# Minibinder design against methylmalonyl-CoA epimerase

The target was methylmalonyl-CoA epimerase from Candidatus Aminicenantes bacterium.

Target sequence: MKIKKIDHIGIAVENLEASLEYWADKLGLERGESEAIPERGVKVAYLYPEKGPALEFITPWGEESPVRKFLENRGEGVHHLCFKVENLKAVMAELKEKGLSFLQEEPVRGAAGAQVAFIHPRVFNGVLLEFKEKKPKKEVKDKRK

Starting binder sequence: GDSDAIEEIADAFIYMLTMSFANPDVDIEEPRRLIRALQRARSEDDLEDVLDEMKRQGHPDIDAALRNMQRYAEEEGDPELQRLLERVRRRFQ

Co-folded model of the target and the binder:
Amino acid sequence: MKIKKIDHIGIAVENLEASLEYWADKLGLERGESEAIPERGVKVAYLYPEKGPALEFITPWGEESPVRKFLENRGEGVHHLCFKVENLKAVMAELKEKGLSFLQEEPVRGAAGAQVAFIHPRVFNGVLLEFKEKKPKKEVKDKRK
Amino acid sequence: GDSDAIEEIADAFIYMLTMSFANPDVDIEEPRRLIRALQRARSEDDLEDVLDEMKRQGHPDIDAALRNMQRYAEEEGDPELQRLLERVRRRFQ
Repeated sequence: MKIKKIDHIGIAVENLEASLEYWADKLGLERGESEAIPERGVKVAYLYPEKGPALEFITPWGEESPVRKFLENRGEGVHHLCFKVENLKAVMAELKEKGLSFLQEEPVRGAAGAQVAFIHPRVFNGVLLEFKEKKPKKEVKDKRK
Repeated sequence: GDSDAIEEIADAFIYMLTMSFANPDVDIEEPRRLIRALQRARSEDDLEDVLDEMKRQGHPDIDAALRNMQRYAEEEGDPELQRLLERVRRRFQ
């Protein structure tokens, strides 16, 4: 079982639109979707290089946000790194056999309904690691899911 | 149904516990225990028990998080989630 690629790098910022404009303009990155996720207290947006992982910008939204806590303690910067995998449950089982613990006992629903799980930053040099399952190709039948 | 609404609230709190980590030196076992309890919550009582424990921990601000969710539920027109949030919020305001 193998890590397929780095899916995205999460970056916490204070002012989402200012950061997106600056990064896209200065680095020539392609602007992707922006979305508020009010129930989770965040707003997210994406910038894409020509190849490789997306940059996922996250900023606080609403009265309570996990990103506000991060910004207060660590400032702006890299928040997490996400690996794409074929079979998340199998990866979790293999890493548990190696003595690693996930924050979740089972996969949870992430953005766009993706199955995800996280390893605490204590385990990997202060980096919060996300593992995201590759979506099956069924766009013809169930795009609206 | 109520099970869908319970899961939605639980998922939001799992996200908050996961994404708020700023310091790798904090205790890992307490967040894992709380996340497990949230993943296993099947009733309003299950959910409220976990939220009571989270409130004793002092983070996140449970009432503020629930207010975010209430605004969202009202904007989206989800009456089942609204009713559940109204009951849960009374417990924690």

All structures and outcomes here were computed from predicted models of the interface, not measured.

## Step 1: Positions 60, 64 and 72

With arginine in place of Pro60, asparagine in place of Ala64 and tryptophan in place of Tyr72, the binder underperformed the starting design in silico. Trp72 kept tyrosine's contact with target Pro38 and Glu39 and added a hydrogen bond to the latter. However, Arg60 lost proline's contact with target Glu64, and Asn64 only grazed target Glu63 and Glu64, suggesting a looser fit along that loop.

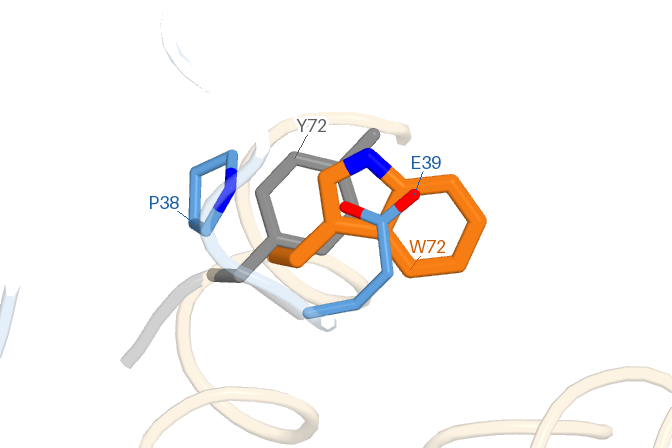
Tryptophan (orange) in place of binder Tyr72 (gray), beside target Pro38 and Glu39 (blue). Each close-up shows one of several predicted models, with close polar atoms joined by dashes; a bond that most other predictions lack is treated as absent in the text.

## Step 2: Positions 68, 72 and 83

Methionine in place of Asn68, leucine in place of Tyr72 and alanine in place of Arg83 came out behind the starting design in the prediction. Asn68 had hydrogen-bonded to the target backbone at Glu63 and Glu64, which methionine's side chain could not do, a plausible cost. Leu72 kept tyrosine's partners, and position 83 had no lasting target contact.

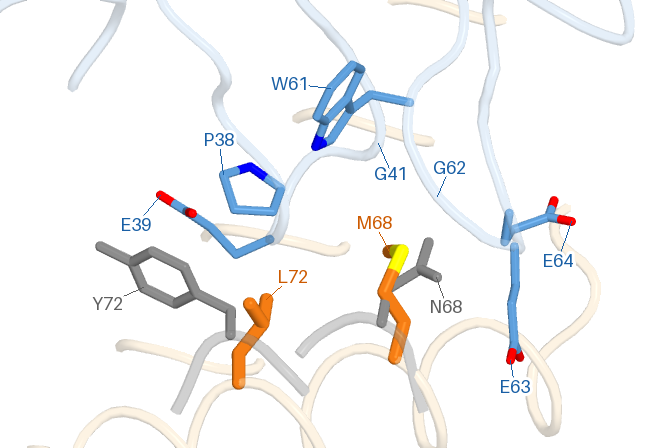
Methionine in place of Asn68 and leucine in place of Tyr72, near target Pro38, Glu39 and Trp61 to Glu64.

## Step 3: Positions 28, 36 and 39

Leucine in place of Ile28, phenylalanine in place of Arg36 and aspartate in place of Gln39 also underperformed in silico. Leu28 still touched target His120. Phe36 lay along target Leu103 to Glu105 but gave up arginine's salt bridge to Glu105. Asp39 lost glutamine's hydrogen bonds to the target backbone at Glu105 and Glu106, and brought a like charge near Glu105.

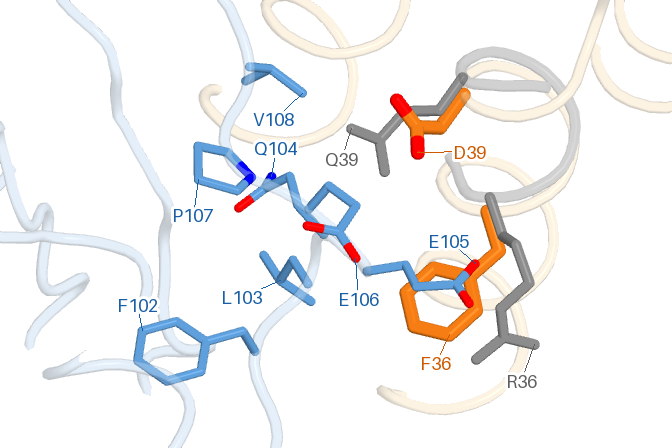
Aspartate in place of Gln39 and phenylalanine in place of Arg36, beside target Phe102 to Val108.

## Step 4: Position 69

Leucine in place of Met69, in helix 4, left the prediction about level and was not kept. Both hydrophobic side chains rested against target Glu39.

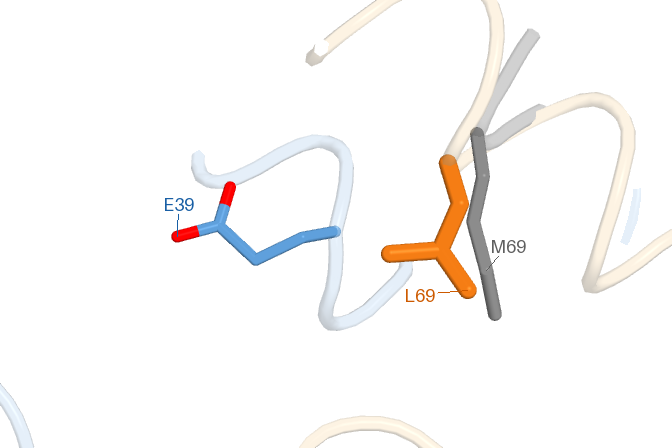
Leucine in place of Met69, beside target Glu39.

## Step 5: Positions 39, 40 and 67

Glutamate in place of Gln39, isoleucine in place of Arg40 and methionine in place of Arg67 came out far behind in the prediction, with no reliable binding arrangement. Binder Arg40 and Arg67 had formed salt bridges with target Glu105 and Glu63, respectively. Removing those positive charges while adding a negative one probably suited these acidic loops poorly.

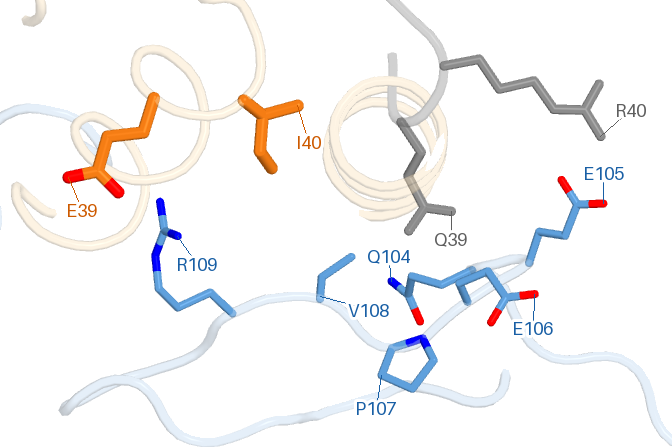
Glutamate in place of Gln39 and isoleucine in place of Arg40, overlaid on the earlier pose beside target Gln104 to Arg109.

## Step 6: Position 61

With lysine in place of Asp61, the binder outperformed the starting design in silico and became the best design so far. This loop residue kept its backbone hydrogen bond to target Glu64 and now also leaned against it. A positive side chain plausibly suited that acidic neighbor better, although no salt bridge appeared.

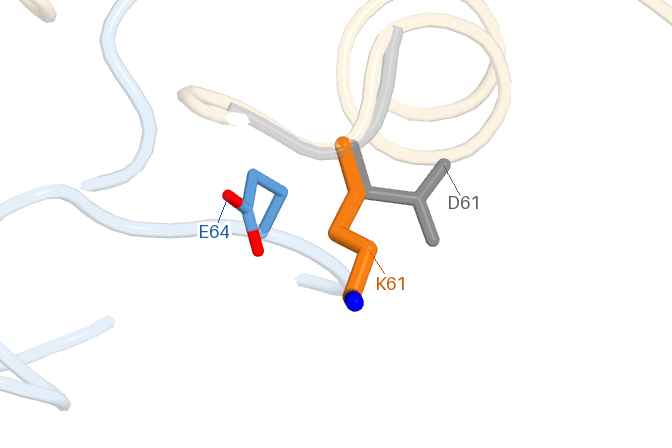
Lysine in place of Asp61, beside target Glu64.

## Step 7: Positions 32, 69 and 71

Glutamate in place of Arg32, histidine in place of Met69 and valine in place of Arg71 came out ahead of the Lys61 design in the prediction, and all were carried forward. Arg32 had lain along target Ser101 to Leu103, whereas Glu32 kept Leu103 and formed a salt bridge with target Arg122. His69 still touched target Glu39, and Val71 added target Pro38 to the existing contact with target Trp61. The charge pair may have helped, but no replacement was tested alone.

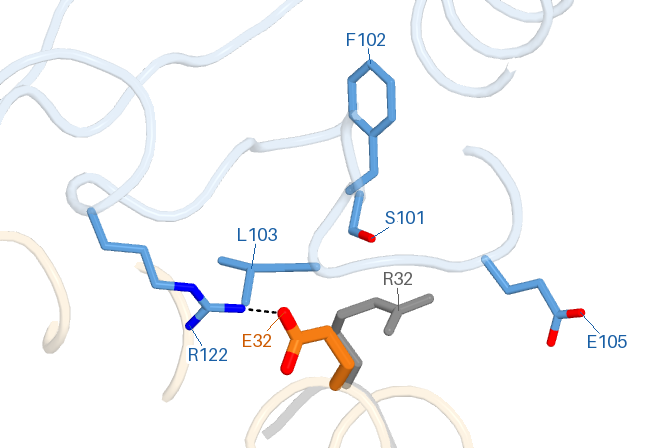
Glutamate in place of Arg32, near target Leu103 and Arg122.

## Step 8: Positions 24, 61 and 64

A variant with glutamine in place of Pro24, glutamate in place of Lys61 and arginine in place of Ala64 heavily underperformed the best design so far in silico. Gln24 lost proline's contact with target Arg74, and Glu61 put a negative charge back beside target Glu64. Arg64 hardly reached the loop where alanine had nestled against target Glu63, despite its complementary charge.

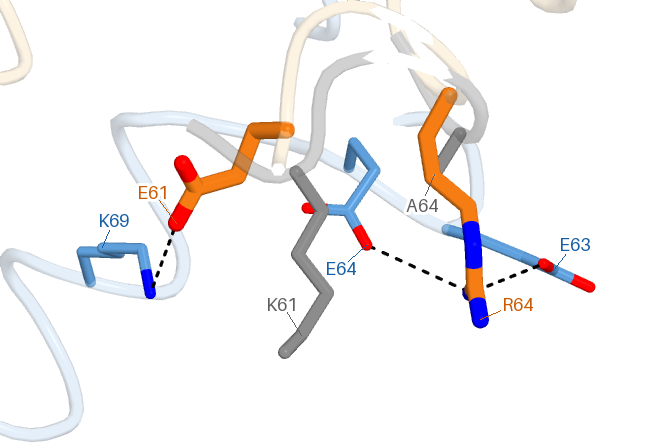
Arginine in place of Ala64 and glutamate in place of Lys61, near target Glu63, Glu64 and Lys69.

## Step 9: Position 65

Arginine in place of Ala65, in helix 4, fell far behind in the prediction. Both residues touched target Glu64, but arginine formed no salt bridge, and binder Asn23 and His59 lost their contacts with target Lys69. The larger side chain may have disturbed a close fit.

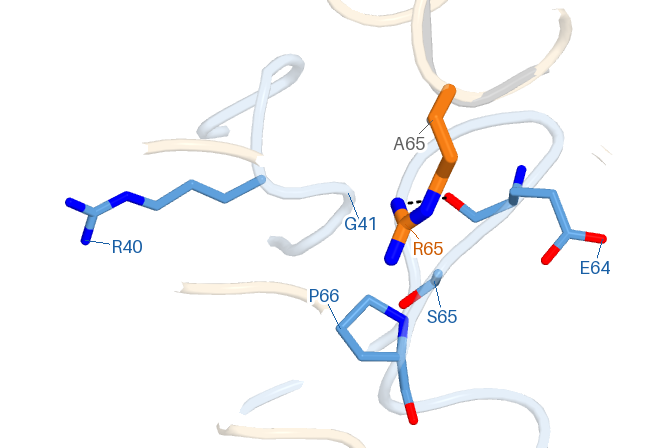
Arginine in place of Ala65, near target Arg40, Gly41 and Glu64 to Pro66.

## Step 10: Position 27

Serine in place of Asp27 made little difference in silico and was not kept. Neither residue at this loop position consistently touched the target.

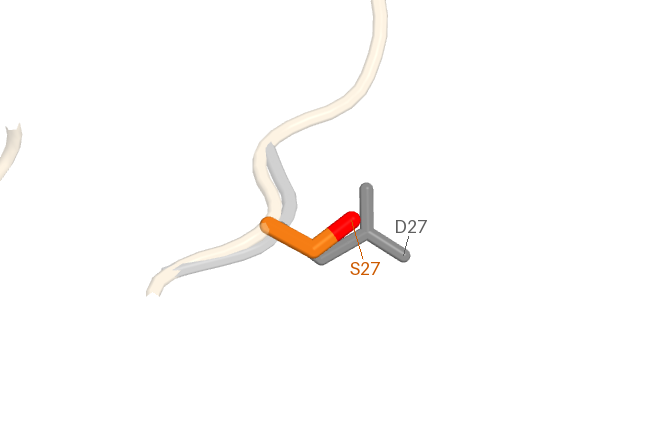
Serine in place of Asp27, with no target residue close enough to draw.

## Step 11: Positions 15, 35 and 39

With glutamate in place of Tyr15, valine in place of Ile35 and lysine in place of Gln39, the binder came out far behind in the prediction and could not be placed reliably. Tyr15 had covered target Arg40 and Val42, while Ile35 had met target Leu103 and Gln104. Losing that ring, shortening the isoleucine or removing the hydrogen-bonding amide of Gln39 could each have contributed.

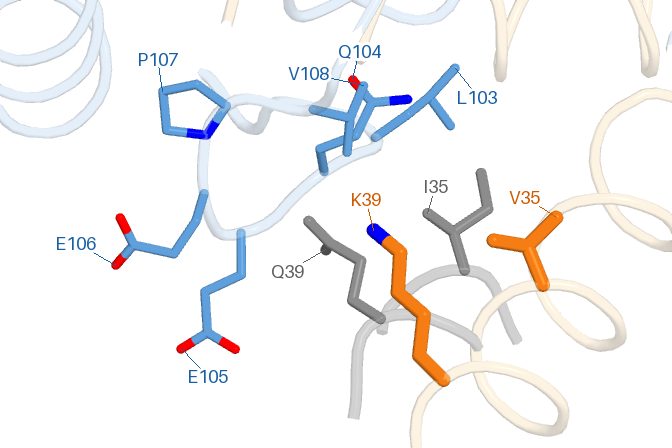
Lysine in place of Gln39 and valine in place of Ile35, overlaid on the earlier pose beside target Leu103 to Val108.

## Step 12: Positions 22, 35 and 68

Tyrosine in place of Ala22, valine in place of Ile35 and methionine in place of Asn68 underperformed by a wide margin in silico, leaving the complex uncertain. Ala22 had sat among target Phe70, His79 and Leu128, where a ring may not have fitted. The other replacements trimmed the side chain facing target Leu103 and removed the amide that bonded to the target backbone at Glu63 and Glu64.

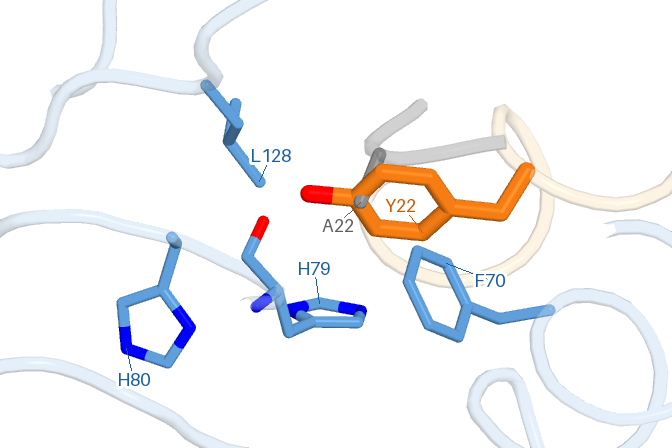
Tyrosine in place of Ala22, overlaid on the earlier pose among target Phe70, His79, His80 and Leu128.

## Step 13: Position 39

Glutamate in place of Gln39, on its own, came out far behind in the prediction, with no dependable placement on the target. Glutamate had nearly the same shape, but its carboxylate could not donate hydrogen bonds and would have faced the acidic target Glu105 and Glu106. Since the aspartate and lysine variants had also fallen behind, the neutral amide's bonding to the target backbone seemed to matter.

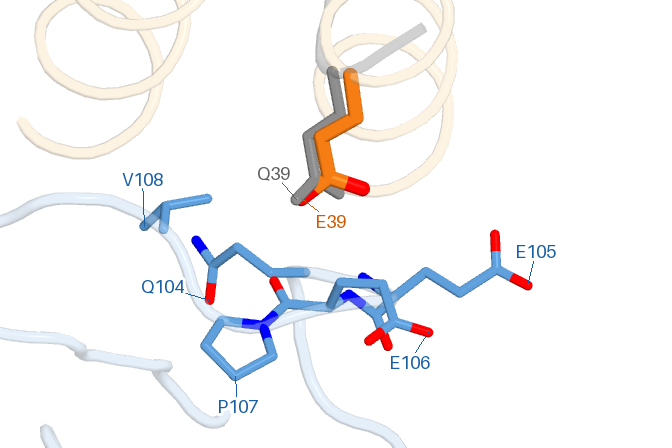
Glutamate in place of Gln39, overlaid on the earlier pose beside target Gln104 to Val108.

## Step 14: Positions 15, 21 and 60

Tryptophan in place of Tyr15, leucine in place of Phe21 and leucine in place of Pro60 outperformed the step 7 design in silico, giving a new best design so far. Trp15 offered a larger ring to the same partners, target Arg40 and Val42. Leu21 kept target Leu103 and His120 but lost Pro121, and Leu60 still touched target Glu64. Binder His59 gained a backbone hydrogen bond to target Lys69. These modest shifts did not reveal which replacement helped.

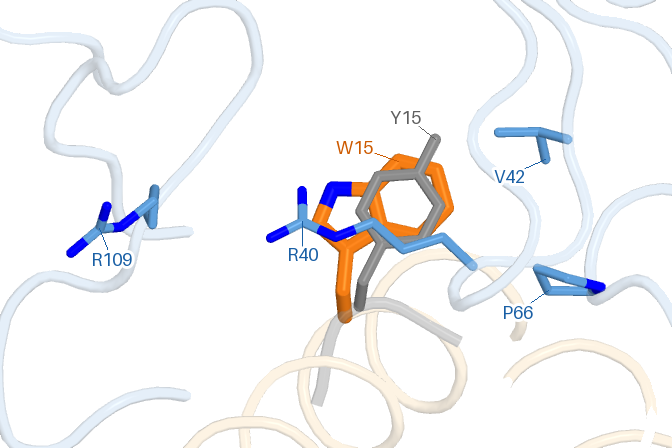
Tryptophan in place of Tyr15, near target Arg40, Val42, Pro66 and Arg109.

## Step 15: Positions 19, 67 and 76

Leucine in place of Met19, asparagine in place of Arg67 and arginine in place of Glu76 roughly tied with the best design so far in the prediction and were not kept. Leu19 retained target Pro66 and His79 but lost Phe118. Asn67 traded the salt bridge to target Glu63 for a hydrogen bond, and Arg76 met a like charge in target Lys145. New contacts from binder Trp15 to target Val108 through Gly110 may have offset these costs.

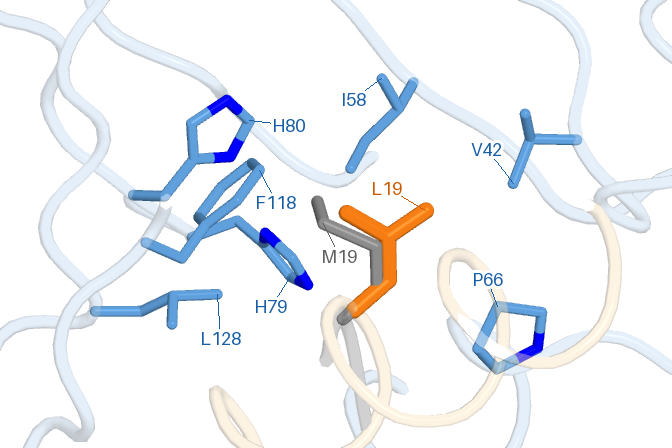
Leucine in place of Met19, near target Pro66, His79 and Phe118.

## Step 16: Position 11

With glutamine in place of Asp11, in helix 1, the binder performed about the same in silico, and the replacement was not kept. Aspartate had no persistent target contact in the best design so far, whereas glutamine touched target Val108 and hydrogen-bonded to the backbone of target Arg109. Binder His59 meanwhile lost its bond to target Lys69, perhaps cancelling the gain.

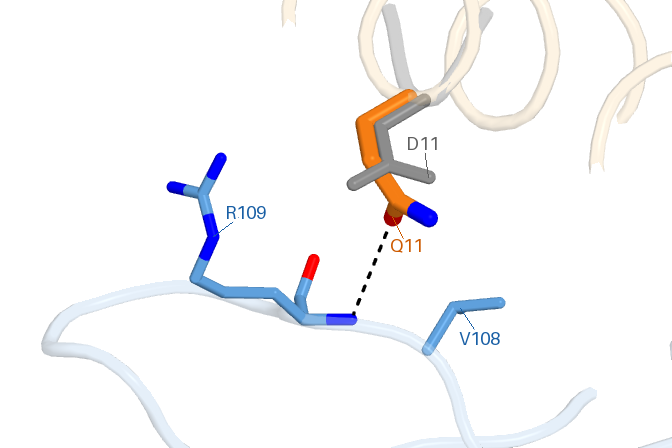
Glutamine in place of Asp11, beside target Val108 and Arg109.

## The final design and what the target wants

The best design overall came from step 14 and combined Trp15, Leu21, Glu32, Leu60, Lys61, His69 and Val71. It came out far ahead of the start in the prediction, with a confidently modelled interface.

Final binder sequence: GDSDAIEEIADAFIWMLTMSLANPDVDIEEPERLIRALQRARSEDDLEDVLDEMKRQGHLKIDAALRNHQVYAEEEGDPELQRLLERVRRRFQ

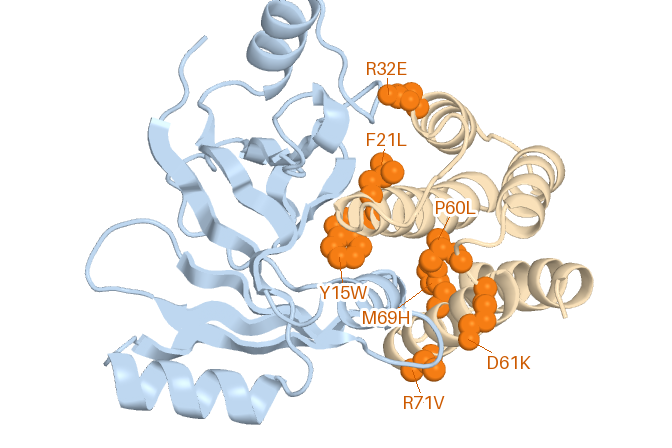
The final complex, with the target pale blue, the binder pale orange and side chains that differ from the start as orange spheres.

The predictions favored a largely hydrophobic face on the binder's first two helices: an aromatic ring at 15 against target Arg40 and Val42, methionine or leucine at 19 against target Pro66 and His79, and Leu21 and Ile35 against target Leu103. Binder position 22 probably needed to stay small beside target Phe70 and Leu128.

At the target's acidic loops, they favored neutral amides that bonded to the backbone: binder Gln39 at Glu105 and Glu106, and, less certainly, binder Asn68 at Glu63 and Glu64. The best design also matched charges, with binder Arg36 and Arg40 facing target Glu105, binder Lys61 and Arg67 facing target Glu64 and Glu63, and binder Glu32 facing target Arg122.

The clearest things to avoid, according to the predictions, were acidic side chains at binder positions 39 and 61 and arginine in place of Ala65. Enlarging binder Ala64 also looked unfavorable, although it was only tried alongside other replacements.